Changes to a minibinder against a histidine kinase from Vallitalea guaymasensis

The target was a histidine kinase from Vallitalea guaymasensis, possibly a single domain of it, with the sequence: MTERFLEFTHHILINACEMSYVEEAHGTLELLQRLDRILKYYGNDKEYVSLNKEINILQDYIFIMKMKHGNTCDLRFLGTGEGEDIQIHRFSVISYVDKIIQEHKNDRDKYTTYHISVEFDETITLLVESQSNEEMKSYRCKLDKEV

The starting minibinder had the sequence: SKALDELLKAAKDARKAPPKSEKDPRKKLEKARKKAEEAEKSLSFLAQLIGALVKELSKGESKRGYGALIVVIILLILIMMSQ

All structures and binding effects described here were computed, and none was measured.

The first variant, R64E/G65D, altered neighbouring residues in the binder's fourth helix. R64 had rested against target A25, and the backbone of G65 had hydrogen-bonded to target E23. Introducing the pair greatly decreased the predicted affinity, and the starting design remained the baseline. No reliable binding mode emerged. Carboxylates placed near E23 may have been repelled by it, although neither change was tested alone.

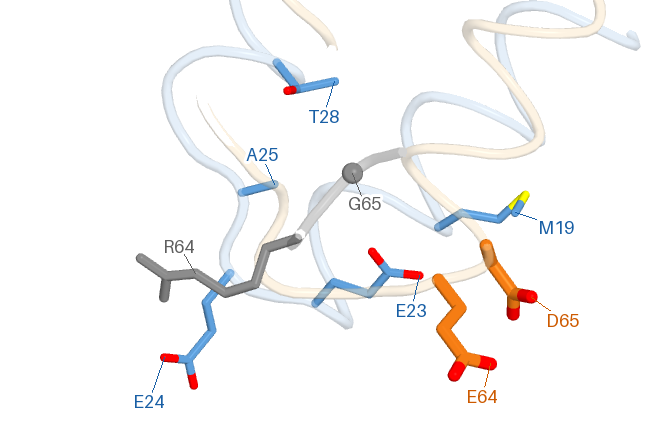
R64E/G65D near target M19, E23, E24, A25 and T28, with old side chains in gray, new ones in orange and target residues in blue. In every panel, a dashed line is a polar contact in that particular model; the description keeps to bonds found in a majority of the models.

L53S changed a leucine in the binder's third helix that had lain against target L31 and L35. The modelled interaction was far weaker than that of the baseline, and the change was dropped. The variant could not be placed on the target with confidence. Serine is short and polar, and probably left these target leucines without a nonpolar partner.

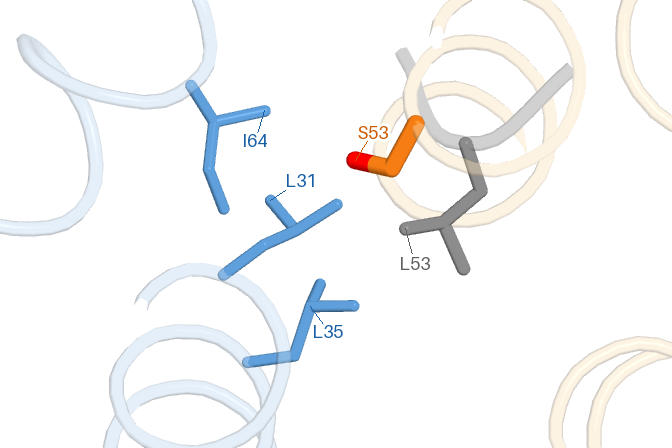
L53S beside target L31, L35 and I64.

L43G/G60T changed binder loop residues, neither of which had been in consistent contact with the target. The predicted binding was an improvement, and this variant became the baseline. The new residues made no lasting contact either, so the interface did not explain the gain. Altered loop flexibility may have helped the helices settle, but neither change could be credited individually.

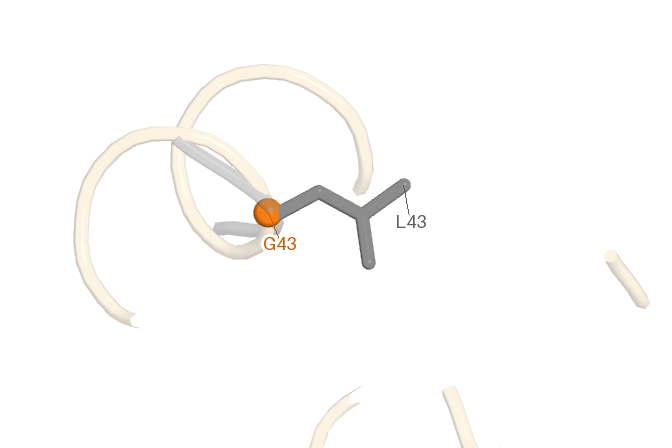
L43G in the binder, with no target residue close enough to be drawn.

F45E replaced a phenylalanine in the binder's third helix that had nestled among target I38, Y42, Y61, F91 and I94. It rendered the binder much less potent in the prediction and was set aside. E45 hydrogen-bonded to target S95, but the binder shifted. Its L49 left target L35 and met Y42 and F91, while its Q48 lost target M65 and K68. In this background, the new hydrogen bond apparently could not repay the loss of the ring and the disturbance of its neighbours.

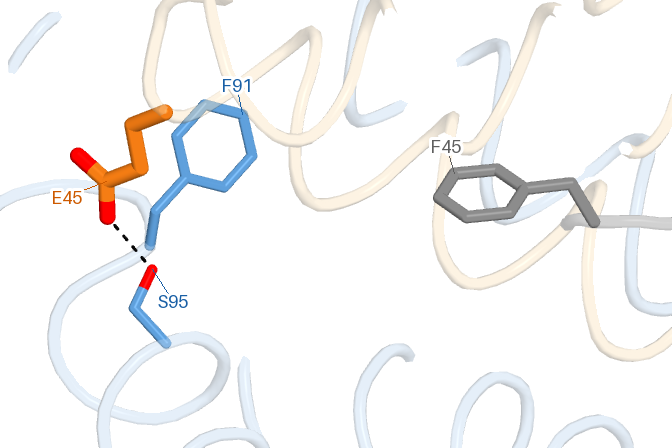
F45E near target F91 and S95.

L75S altered a fourth-helix leucine that had sat against target T9 and I12. Introducing it sharply lowered the computed affinity, so the baseline stood. S75 only grazed I12, and binder K55 lost its hydrogen bond to the backbone of target K68. This patch seemed to need a nonpolar side chain with enough reach to cover it.

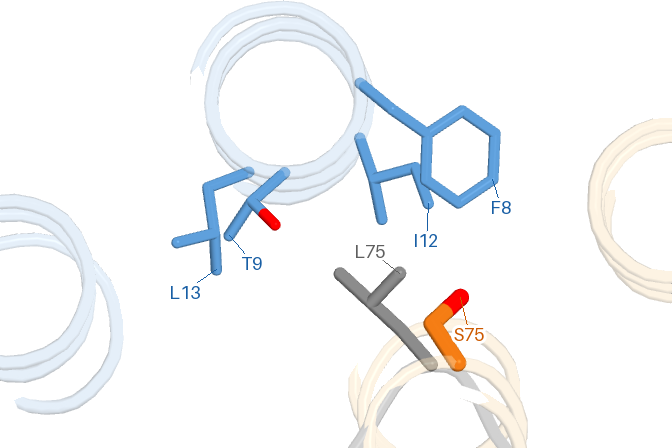
L75S beside target F8, T9, I12 and L13.

G65I added a branched side chain where the binder had offered only a backbone hydrogen bond to target E23. The predicted interaction gained strength, and G65I joined L43G/G60T in the baseline. I65 packed against target M19, S20 and E23, and the binder adopted a shifted position. Binder S62 now hydrogen-bonded to E23 and K55 to the backbone of target M67, although L53 lost touch with target L31. Isoleucine probably filled space that glycine had left empty, and it may also have steadied the helix.

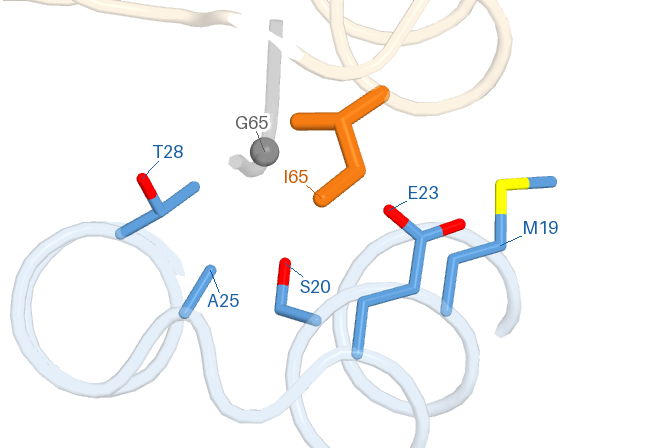
G65I among target M19, S20, E23, A25 and T28.

I65T exchanged that isoleucine, with its contacts to target M19, S20 and E23, for a smaller branched residue. The computed binding was a regression from the baseline, and isoleucine was retained. T65 hydrogen-bonded to E23 but gave up the packing. Together with the glycine result, this suggested that covering the surface was worth more here than a hydrogen bond.

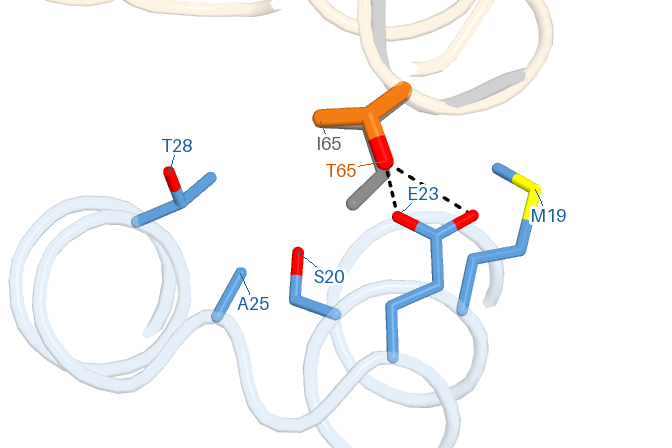
I65T among target M19, S20, E23, A25 and T28.

F45E was then tested on the baseline carrying I65, again removing the ring that had contacted target I38, Y42, Y61, F91 and I94. It made the binder more potent in the prediction and was carried forward. E45 hydrogen-bonded to target Y42 as well as S95 and lay against Y61, despite the like charge of target D98 nearby. Binder L53 regained target L31, and binder E37 formed a salt bridge with target K68, which also lay close to the positive charge of binder R33.

The two F45E variants differed only by G65I, yet their predicted outcomes were opposite. The position adopted with I65 may have let glutamate reach the hydroxyls of both Y42 and S95 without dislodging the rest of the helix.

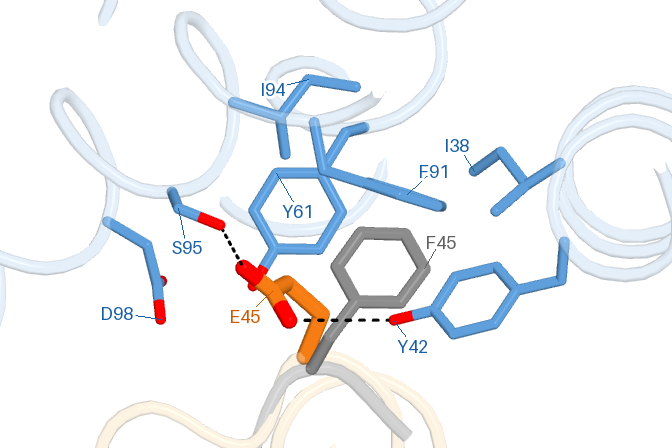
F45E among target I38, Y42, Y61, F91, I94, S95 and D98.

L49M changed a third-helix leucine enclosed by target L35, I38, Y61 and I64. Introducing it decreased the predicted affinity, and it was not kept. Methionine reached the same residues, but binder I65 lost target M19 and S20, and binder L69 lost target T28. The longer, more flexible side chain may have seated the binder less well, even though its own partners were unchanged.

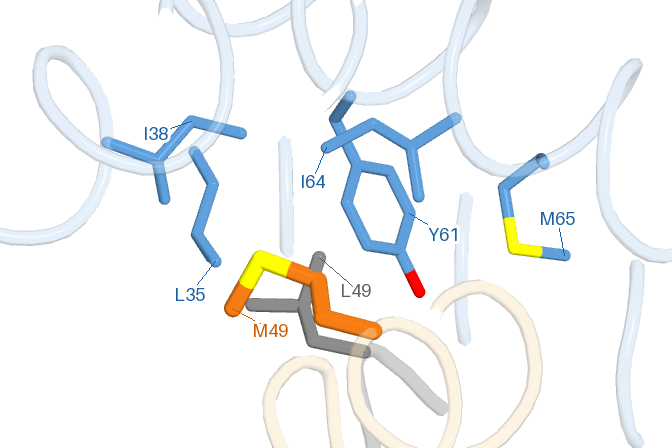
L49M among target L35, I38, Y61, I64 and M65.

S62R replaced the binder loop serine that had hydrogen-bonded to target E23. The modelled interaction lost a great deal of strength, and the baseline kept its serine. Although arginine could in principle pair with glutamate, R62 found no stable partner on the target, and the salt bridge from binder E37 to target K68 also disappeared. A short hydroxyl side chain evidently suited the geometry better than a long cation.

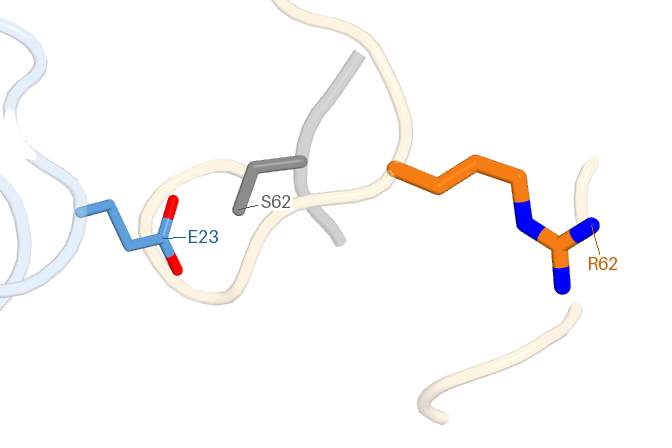
S62R near target E23.

A68T enlarged a fourth-helix alanine that had faced target A16. The predicted binding was a step back from the baseline, and the change was discarded. T68 still touched A16, and binder Q83 even gained a hydrogen bond to target Y42, so the contacts did not account for the decline. Threonine may have crowded a close approach between helices, and it is also a poorer helix former than alanine.

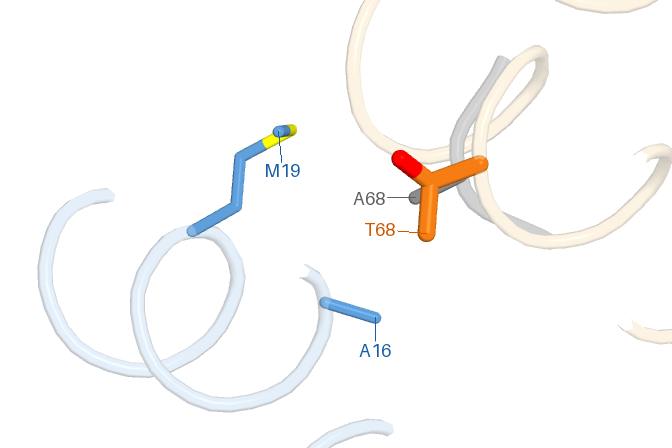
A68T beside target A16 and M19.

G51K/L53K placed lysines in the binder's third helix, where G51 had only brushed target K68 and L53 had packed against target L31 and L35. The pair left the binder far less potent in the prediction and was not adopted. No dependable complex was obtained. A charge against the target leucines was a likely cause, consistent with L53S, but repulsion between binder K51 and target K68 could also have contributed.

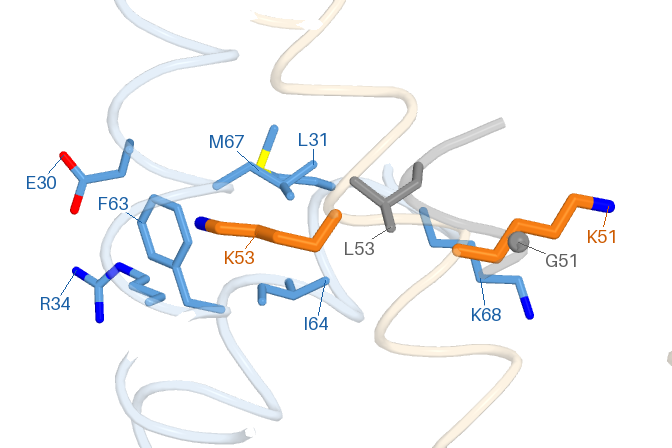
G51K/L53K near target E30, L31, R34, F63, I64, M67 and K68.

E56G/V72M changed the binder's third and fourth helices together. E56 had hydrogen-bonded to the side chain and backbone of target T28 and lain against T28 and L31, while V72 had touched target L13. Introducing these changes greatly reduced the computed affinity, and the baseline was unchanged. The variant had no well-defined position on the target. Glycine would remove the polar anchor and methionine might overfill the space by L13, but the effects could not be separated.

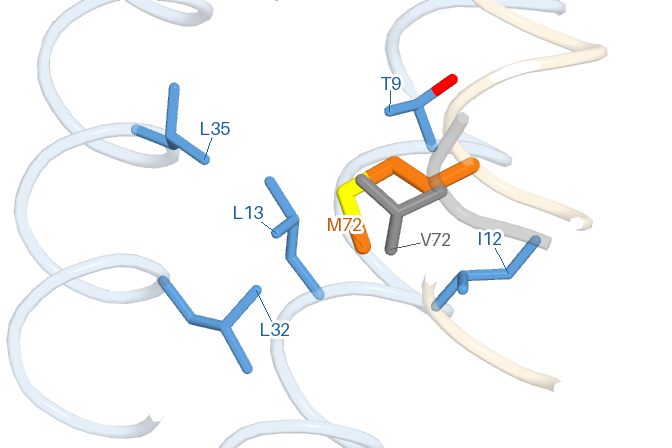
V72M among target T9, I12, L13, L32 and L35.

D24V altered a binder loop residue that had no regular contact with the target. The predicted interaction was weaker than that of the baseline, so aspartate stayed. V24 likewise stood clear of the target, yet binder E37 lost its salt bridge to target K68 and binder I65 lost target M19. Any effect was presumably indirect, and the contacts gave no clear mechanism.

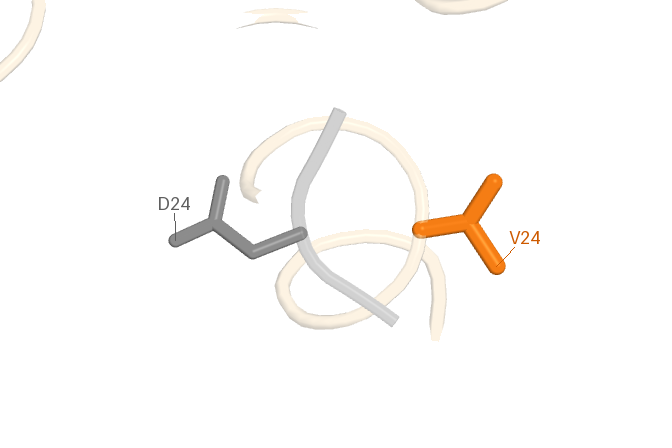
D24V in the binder, with no target residue close enough to be drawn.

K55E reversed the charge of a third-helix lysine that had lain along target K68 and hydrogen-bonded to the backbone of M67 and K68. The computed binding fell below the baseline, and lysine was retained. E55 made no persistent contact, and new salt bridges from binder E40 to target K68 and K105 came with the loss of the one from E37. Lysine can donate hydrogen bonds to backbone carbonyls and glutamate cannot, which probably mattered more than the positive charge of K68.

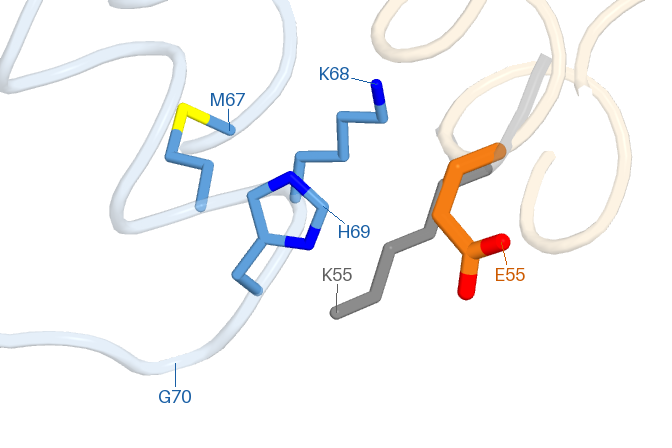
K55E near target M67, K68, H69 and G70.

I65Y/I79L changed both ends of the binder's fourth helix, where I65 had covered target M19, S20 and E23 and I79 had met target F5. The pair made the binder much less potent in the prediction and was rejected. No convincing binding mode remained. Tyrosine may have been too bulky for a site that suited isoleucine, though a contribution from I79L could not be excluded.

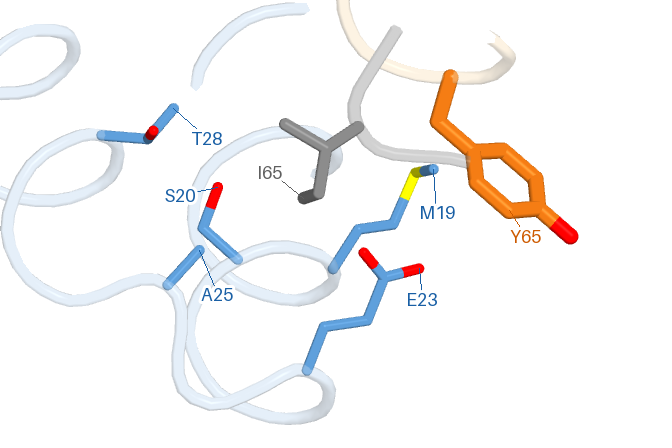
I65Y among target M19, S20, E23, A25 and T28.

I79R put a long, charged side chain in place of the isoleucine that had touched target F5. Introducing it lowered the predicted affinity, and it was not carried forward. R79 kept F5 and also reached target Y42, but formed no salt bridge, while binder I65 lost target S20. The added contact probably did not offset the cost of holding an unpaired charge against aromatic residues.

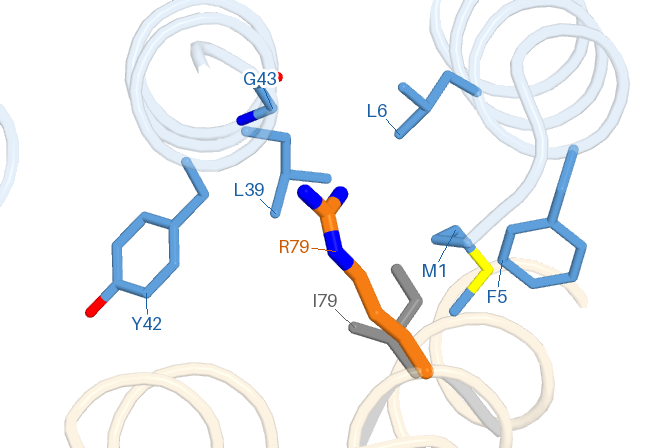
I79R near target M1, F5, L6, L39, Y42 and G43.

The best design overall was L43G/F45E/G60T/G65I, which was predicted to bind far better than the starting design, with a confidently modelled interface. Its sequence was: SKALDELLKAAKDARKAPPKSEKDPRKKLEKARKKAEEAEKSGSELAQLIGALVKELSKTESKRIYGALIVVIILLILIMMSQ

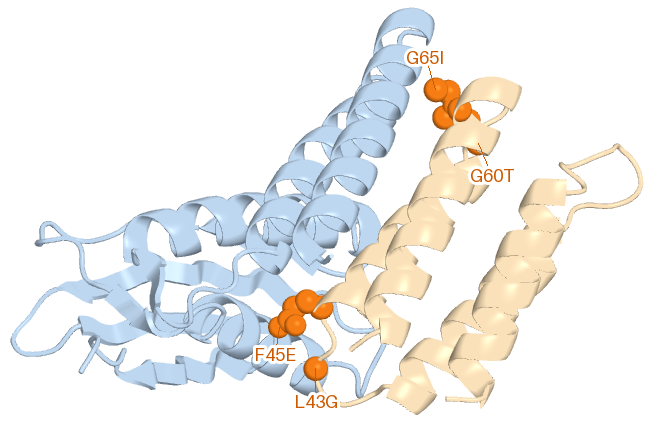
The final complex, with the target in pale blue, the binder in pale orange and side chains that differ from the start as orange spheres.

Taken together, the predictions favored a nonpolar core supplied by the binder's third and fourth helices. Leucine suited binder position 49 against target L35, I38, Y61 and I64, position 53 against L31 and L35, and position 75 against F5, F8, T9 and I12. Isoleucine was preferred at binder position 65 over target M19, S20 and E23 and at 79 beside F5, and the small alanine at 68 opposite A16.

Around this core, the predictions favored well-placed hydrogen bonds, from binder K55 to the backbone of target M67 and K68 and from binder S62 to target E23. Binder E56 at target T28 probably belonged with these, although it was never changed alone. Glutamate at binder position 45, reaching target Y42 and S95, was favored only with I65 present. The changes to avoid, by these predictions, were polar or charged replacements in the core, longer or bulkier residues at 49, 62 and 68, and charge reversal at 55. Less certainly, because they came in paired changes, the same applied to acidic residues near target E23 and an aromatic ring at binder position 65.